# Tuning a minibinder against a DUF7668 domain

The most distinctive residue of this site has no side chain: it is the glycine that ends the target chain, where several parts of the binder converge. The target is a DUF7668 domain-containing protein from Gammaproteobacteria, and its partner is a 79-residue minibinder. Nothing here is measured; structures and binding effects alike are computational predictions.

Target sequence: MTVPIVKDEETQQPIPTIWRDTIVKIVDAIRFNNIDDFNAIPYVKGVSEKDAEGFQENIEDYGCRLTNLPDATWQSSTCQWMREYWDALIDLYTVEEGESDLALYLRVHEKGQKFEFEVMSIHVG

Starting binder: MRPFFEIKREDDGLKVVPLADHRIGGRYYELYMNVPPEKADEFLEVLREVRKRMREEGIRDFPLEALKEFGVELREVER

The two are predicted to dock like this:
């Protein structure tokens, strides 16, 4: 099933199918704490070593290890059009708990016919 | 609507930091609350249960009433 891109300020939507491969790559790069892999992902805004360290600190404070992003996340993860970009919240999974309280917060910007992804935080929420 | 917030555990309880506005009926709101330390674990359990129900039932409408006992407040903001 293909999930479309929707510009509706009043509703939240499932994550569009065309965004999912990039989001999986983002999670993998963070999971392995590999800033070079992160900054090599096409159409993903790069992060500094300090930002990457911050992501790792938040994961460590939670006390679990991330898994790869499973297909189950697409059943609960959500986005919403905010007039100039989408806010997206991606439920993360861990070795210890499976379903976790951790989420990846992204902003997705439309740049012509392309989408640029910006990692805002990893947090409980 | 699923709230976009970060939850930080501090000595005096949980601080809920809004990350994004919430769109309800054409207007934008920020979600605010302070969860006292004695209710922190209960609050986190409620959030996990709500997310589990959203996942299992395939819904995107977060039942904000589940958070009402923890002092959830919506404040309208300009966009």
């Amino acid at each position: 099933m293909t999930v479309p891109i929707v510009k509706d300020e009043e509703t939240q939507q499932p994550i569009p199918t065309i965004w999912r491969d990039t989001i999986v790559k983002i999670v993998d790069a963070i999971r392995f704490n590999n800033i070079d892999d992160f900054n090599a992902i096409p159409y993903v805004k790069g992060v500094s070593e300090k930002d990457a360290e911050g992501f790792q600190e938040n994961i460590e404070d939670y006390g679990c290890r991330l898994t790869n992003l499973p297909d189950a996340t697409w059943q609960s993860s959500t986005c919403q059009w905010m007039r100039e970009y989408w806010d997206a919240l991606i439920d993360l999974y861990t070795v210890e708990e499976g379903e976790s309280d951790l989420a990846l917060y992204l902003r997705v910007h439309e740049k012509g016919q392309k989408f640029e992804f910006e990692v805002m935080s990893i947090h409980v929420g | 609507m699923r709230p976009f917030f970060e939850i930080k555990r501090e000595d005096d309880g949980l601080k809920v930091v809004p990350l994004a506005d919430h769109r309800i009926g054409g207007r934008y709101y920020e979600l605010y609350m302070n969860v006292p330390p004695e209710k922190a674990d209960e609050f986190l359990e409620v959030l996990r249960e709500v997310r589990k129900r959203m996942r299992e039932e395939g819904i995107r409408d977060f039942p904000l009433e589940a958070l009402k006992e923890f002092g959830v407040e919506l404040r309208e903001v300009e966009r």

The binder's N-terminal segment crosses the target's strands near L89 and Y105, then runs alongside H123, V124 and that last glycine, G125. Arginines on the binder's first helix face the target's acidic D91, E97, E99 and D101. Each mutant is built on the best design so far, initially the starting binder.

## 1. F5L

The F5L mutant is predicted to bind more weakly than the starting design. In the binder's first strand, F5 rests against target G125 and makes a backbone hydrogen bond to target H123. Leucine yields no reliable model of the complex, so it is only an inference that the flat ring suits this exposed backbone better.

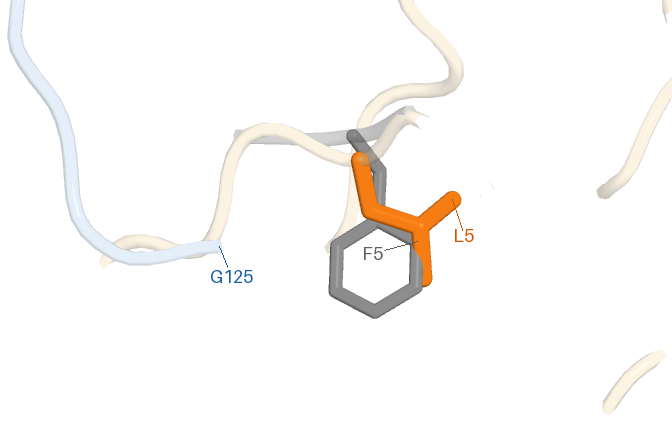
F5L beside target G125, with the old side chain gray, the new one orange and the target blue. Each close-up shows one of several predicted models, with close polar atoms joined by dashes; the description keeps to bonds found in a majority of the models.

## 2. R2W, L19Q, R23H and R60S

Let's talk about R2W, L19Q, R23H and R60S, which together hurt predicted binding badly. Binder R2 normally forms a salt bridge with target D91, and binder R23 with target E9 and E10. Binder L19 covers target Y105 and H123, while binder R60 hydrogen-bonds to the target backbone at Q75 and S77. The mutant cannot be placed with confidence, and no single substitution can take the blame.

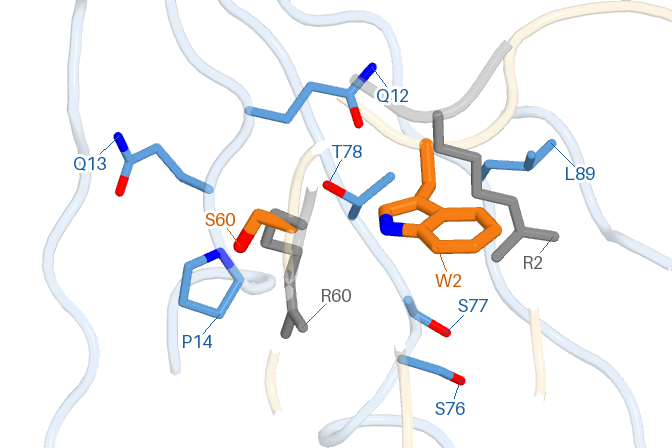
R2W and R60S laid onto the earlier pose, near target Q12, P14, S77, T78 and L89.

## 3. F4L

The binder is changed by F4L, and modelled binding suffers. Loop residue F4 lies across target D87, A88, L89 and Y105. Leucine is still hydrophobic but probably cannot cover that broad patch, although there is no dependable pose to check.

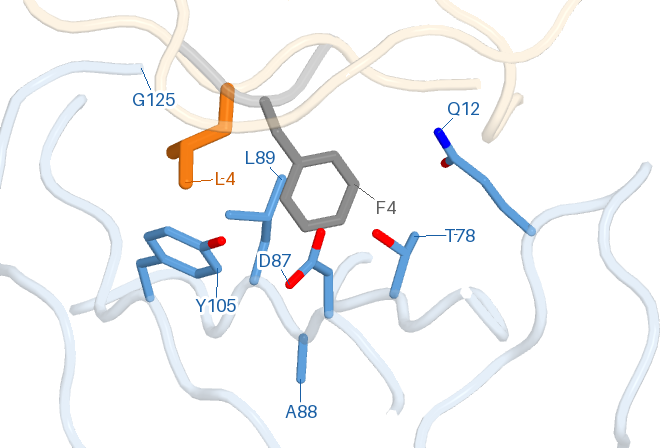
F4L among target T78, D87, A88, L89 and Y105.

## 4. R51Y

What R51Y does to predicted binding is reduce it sharply. From the first helix, binder R51 forms a salt bridge with target D101 and a hydrogen bond to the backbone of target G125. The mutant's placement is uncertain, but a bulky neutral ring seems a poor replacement for a flexible cation in these acidic surroundings.

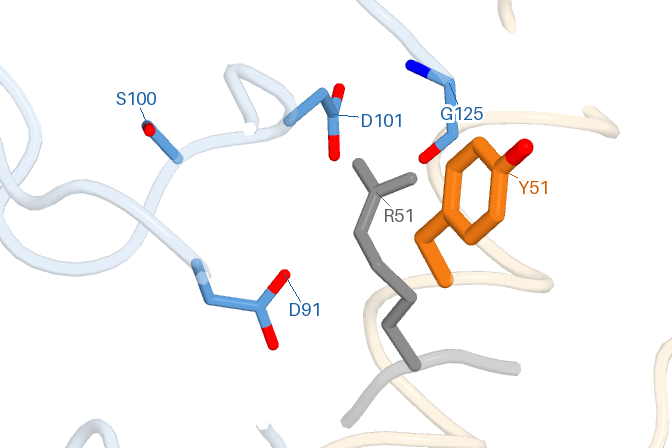
R51Y with target D91, S100, D101 and G125.

## 5. R60N

Computed affinity after R60N turns out about the same. The binder's loop arginine touches target P14 and hydrogen-bonds to the backbone of Q75 and S77, whereas the shorter asparagine finds no lasting partner. The salt bridge from binder R23 to target E10 also goes. The contacts don't explain why these losses cost so little, and R60 is kept.

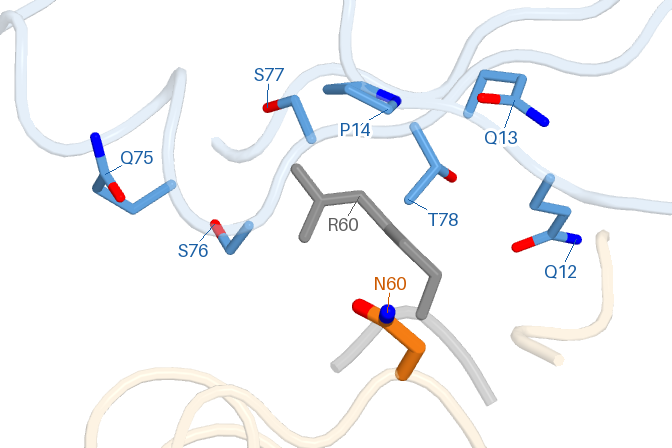
R60N near target P14, Q75, S76 and S77.

## 6. P3I

Next is P3I, with predicted affinity much worse. Binder P3 only grazes target L89, but it sits between R2 and F4, both closely engaged with the target. A beta-branched side chain might disturb that loop, though no trustworthy pose emerges to show it.

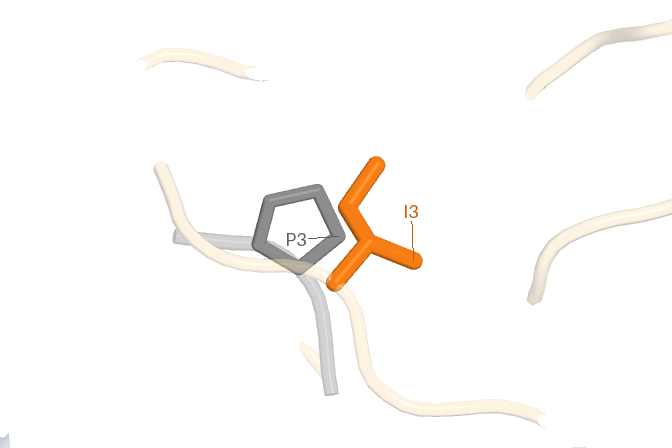
P3I, with no target residue close enough to draw.

## 7. L19R

The L19R mutant is expected to bind far more weakly than the best design so far. In a binder loop, L19 nestles against target Y105 and H123 and hydrogen-bonds to Y105 through its backbone. Arginine leaves the complex poorly defined, plausibly because a long, charged side chain is hard to fit against those rings.

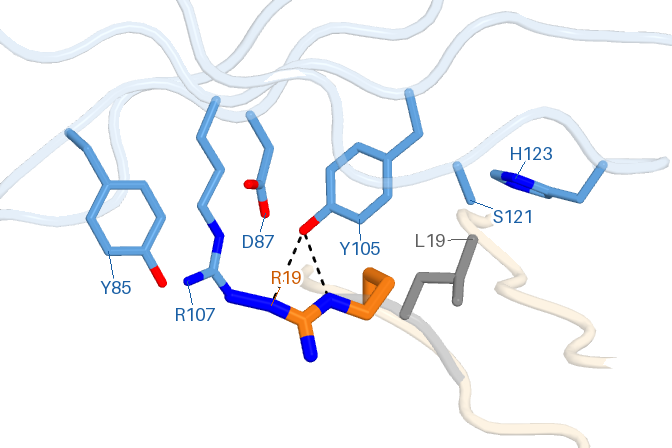
L19R among target Y85, D87, Y105, R107 and H123.

## 8. R2N

Consider R2N, which hurts modelled binding severely. Binder R2 lays its side chain along target T78 and L89, pairs its charge with D91 and makes a backbone hydrogen bond to Q12. No convincing pose is found with asparagine, which presumably lacks both the reach and the charge for this job.

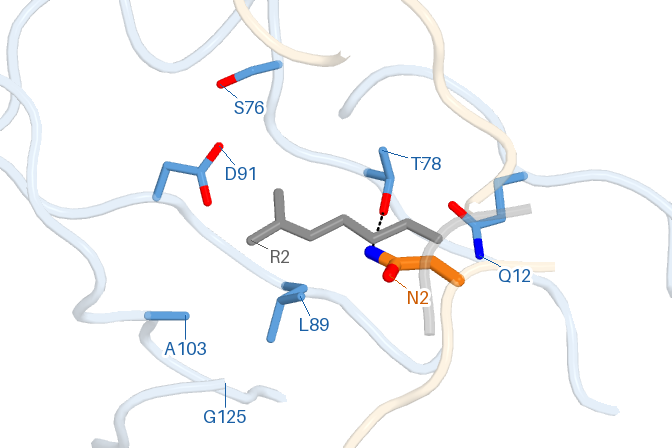
R2N with target Q12, T78, L89 and D91.

## 9. E6D

The binder is changed by E6D, with no net effect on predicted binding. Both acids lean on target H123 from the first strand. With aspartate, binder F5, I7 and L19 lose their backbone hydrogen bonds to target H123, V124 and Y105 respectively, so the contacts alone don't account for the neutral result. E6 stays.

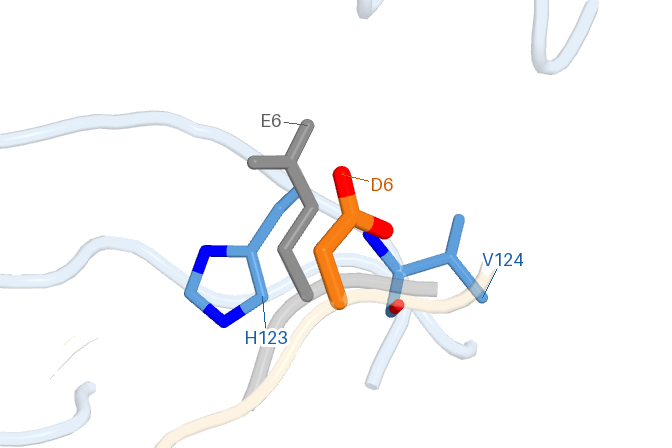
E6D beside target H123 and V124.

## 10. R51K

What R51K does to predicted binding is improve it. Lysine keeps the hydrogen bond to the backbone of target G125, moves the salt bridge from target D101 to D91, and hydrogen-bonds to the D101 backbone. Elsewhere, binder R2 gains a hydrogen bond to the backbone of target S76, and binder K52 meets target E99. The compact ammonium group may fit this acidic spot better than arginine's wide tip. R51K is carried forward.

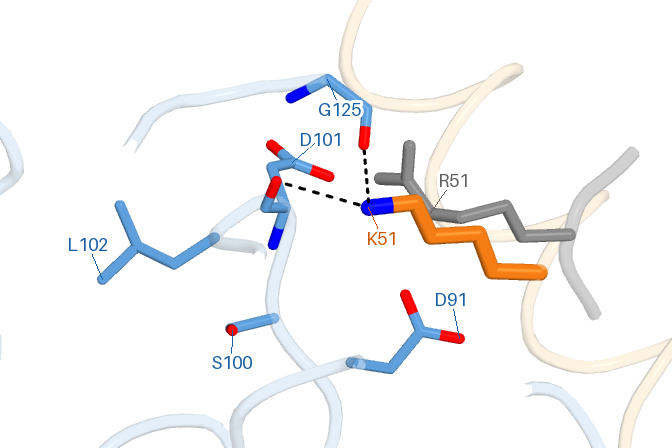
R51K with target D91, S100, D101 and G125.

## 11. F5I

Modelled affinity after F5I turns out lower than for the R51K design. Isoleucine preserves the backbone hydrogen bond to target H123 but no longer rests on G125, and the binder also loses hydrogen bonds to target S76, E10 and Y62. With leucine and isoleucine both falling short, the aromatic face appears to matter beyond simple hydrophobicity.

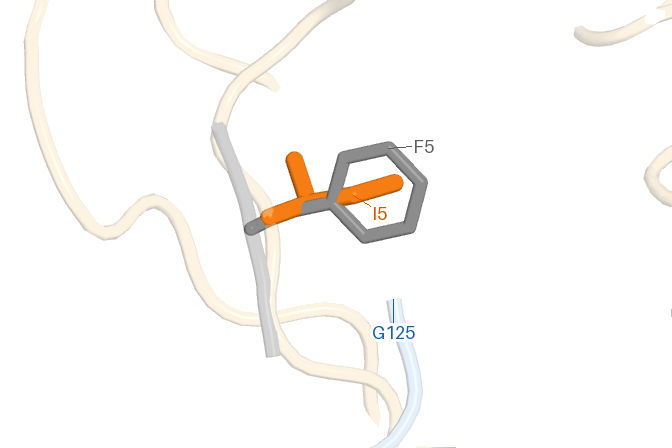
F5I beside target G125.

## 12. K51E

Next is K51E, with predicted affinity greatly reduced. The substitution puts a negative charge where the binder's lysine engages target D91 and the backbone of D101 and G125. The bound arrangement becomes uncertain, but repulsion is the likely cause. Taken together, arginine, lysine, tyrosine and glutamate suggest that this position needs a cation.

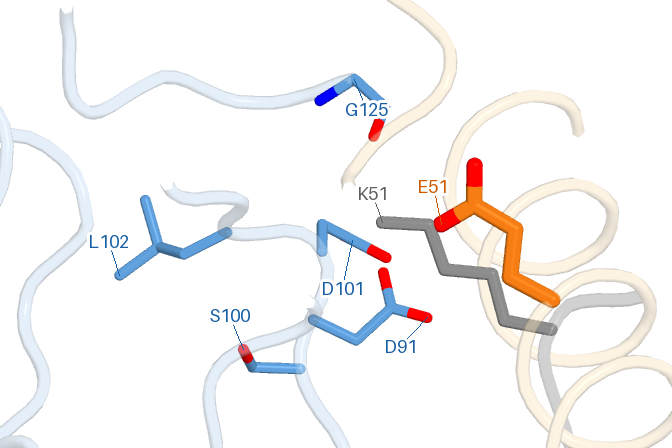
K51E laid onto the earlier pose, near target D91, D101 and G125.

## 13. D21F, R23L, I24D and R55Y

The mutant combining D21F, R23L, I24D and R55Y is expected to bind far more weakly than the best design so far. Binder D21 and I24 only brush target M82 and E10, whereas binder R23 and R55 form salt bridges with target E9 and E99. Removing both cations while adding an acid near E10 could spoil the charge match. However, the pose is unreliable and the individual effects cannot be separated.

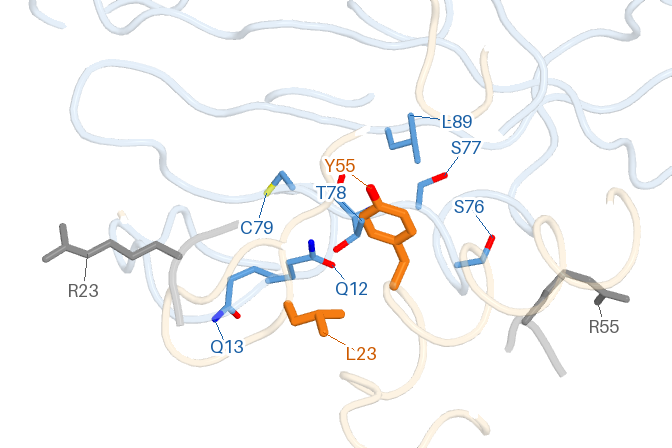
R55Y and R23L laid onto the earlier pose, with target Q12, S76, S77, T78 and L89.

## 14. M54H

Let's look at M54H, which hurts predicted binding. In the binder's first helix, methionine hardly reaches target Q75, while histidine settles against target S76. Meanwhile binder F4 loses contact with target T78, and binder F5 with target H123 and G125. The new contact may come at the price of unseating the N-terminal segment.

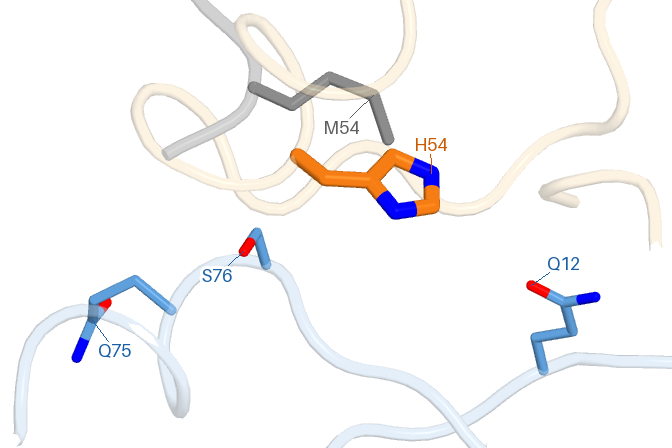
M54H near target Q12, Q75 and S76.

## 15. L19R

The binder, now carrying K51, is changed by L19R, and modelled binding is again strongly impaired. The substitution removes the leucine that lies against target Y105 and H123, and no credible pose results. The same outcome in both backgrounds supports the idea that this spot prefers a nonpolar side chain.

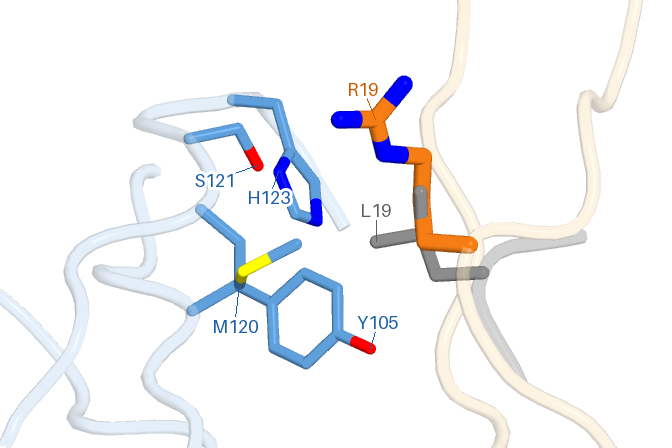
L19R with target Y105, M120, S121 and H123.

## 16. D21P, Y28W, L47M and L67I

What D21P, Y28W, L47M and L67I jointly do to predicted binding is improve it greatly. Before, binder D21 and Y28 only skim target M82 and R83. Now P21 sits against target M82 from its loop, and W28, on the fourth strand, covers target Q80 and M82. The binder's helical M47 and I67 make no persistent target contact.

Binder M1 also picks up target T11 and Q80, and binder R79 hydrogen-bonds to the backbone of target M82, while hydrogen bonds to target E10 and Y62 disappear. Enclosing the methionine with nonpolar rings is a plausible explanation, but no substitution is tested alone. All four are carried forward.

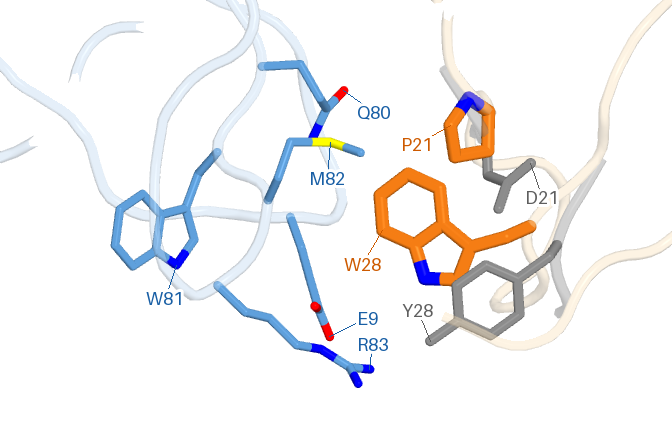
Y28W and D21P with target E9, Q80, W81, M82 and R83.

## 17. P3L

Computed affinity after P3L turns out higher. In this background the proline has no stable target contact, and leucine only just reaches target L89. Binder K51 gains a salt bridge with target D101, and binder R60 a hydrogen bond to the backbone of target Q75, while binder M1 and R55 shed some packing.

The benefit is therefore probably indirect. Leucine, unbranched at the beta carbon, may suit the loop better than isoleucine does in mutant 6, though the backgrounds differ too. P3L is kept.

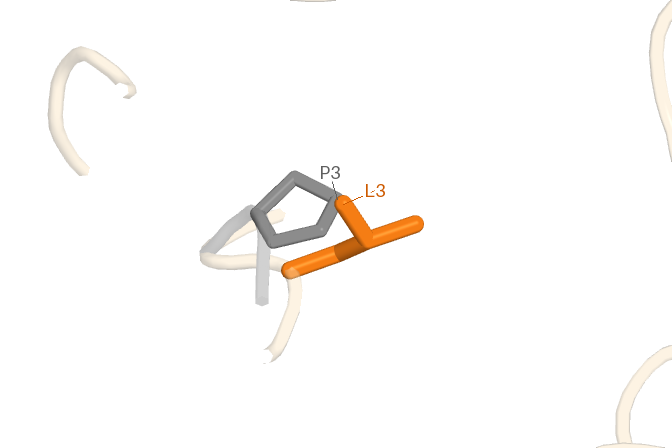
P3L, with no target residue near enough to be shown.

## 18. M1Q

Next is M1Q, with predicted affinity much worse. Methionine and glutamine both lie against target Q12 at the binder's N-terminus. Binder R60 loses its hydrogen bonds to the target backbone at Q75 and S77, but R60N gives those up with little effect, so the contacts don't explain a drop this large. M1 stays.

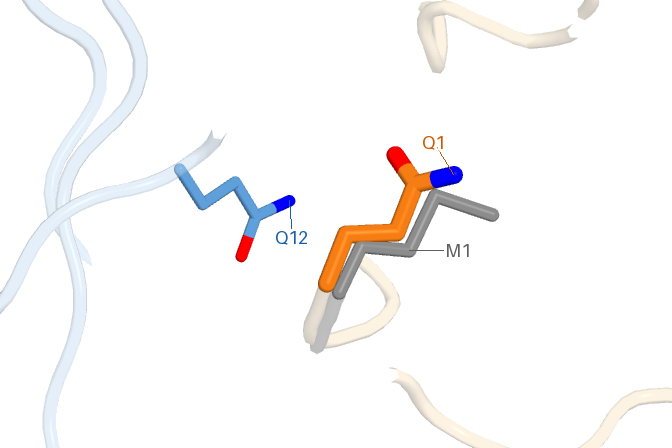
M1Q beside target Q12.

## What this target wants from a binder

The best design overall is mutant 17, carrying P3L, D21P, Y28W, L47M, R51K and L67I. It is predicted to bind far better than the start, with a confidently modelled interface.

Final binder: MRLFFEIKREDDGLKVVPLAPHRIGGRWYELYMNVPPEKADEFLEVMREVKKRMREEGIRDFPLEAIKEFGVELREVER

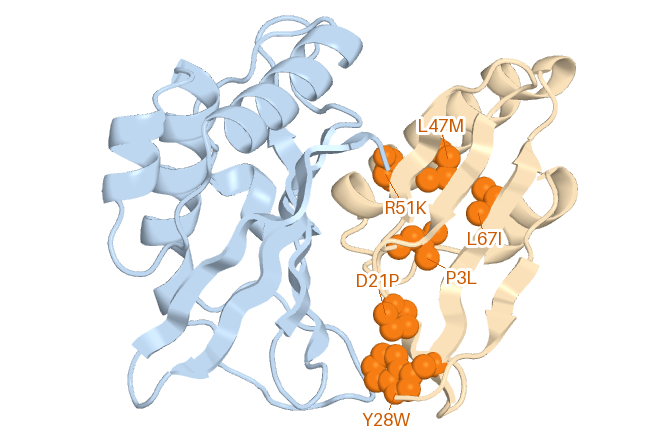
The whole final complex, with the target pale blue, the binder pale orange and side chains that differ from the start as orange spheres.

The predictions favor a nonpolar core over the target's strands: aromatic rings at binder positions 4 and 5 against target L89, Y105 and G125, and leucine at 19 against Y105 and H123. Around it they favor long cations, especially arginine at 2 for target D91 and lysine at 51 for target D101 and the G125 backbone. Binder R23, R48 and R55 add salt bridges, though none is tested alone.

At the edge, proline at 21 and tryptophan at 28 cover target M82 and are favored as part of a group. Methionine at 1 and leucine at 3 are preferred for less obvious reasons. The models argue against trading the core phenylalanines for aliphatic residues, placing arginine at 19, isoleucine at 3 or histidine at 54, and removing the positive charge at 2 or 51.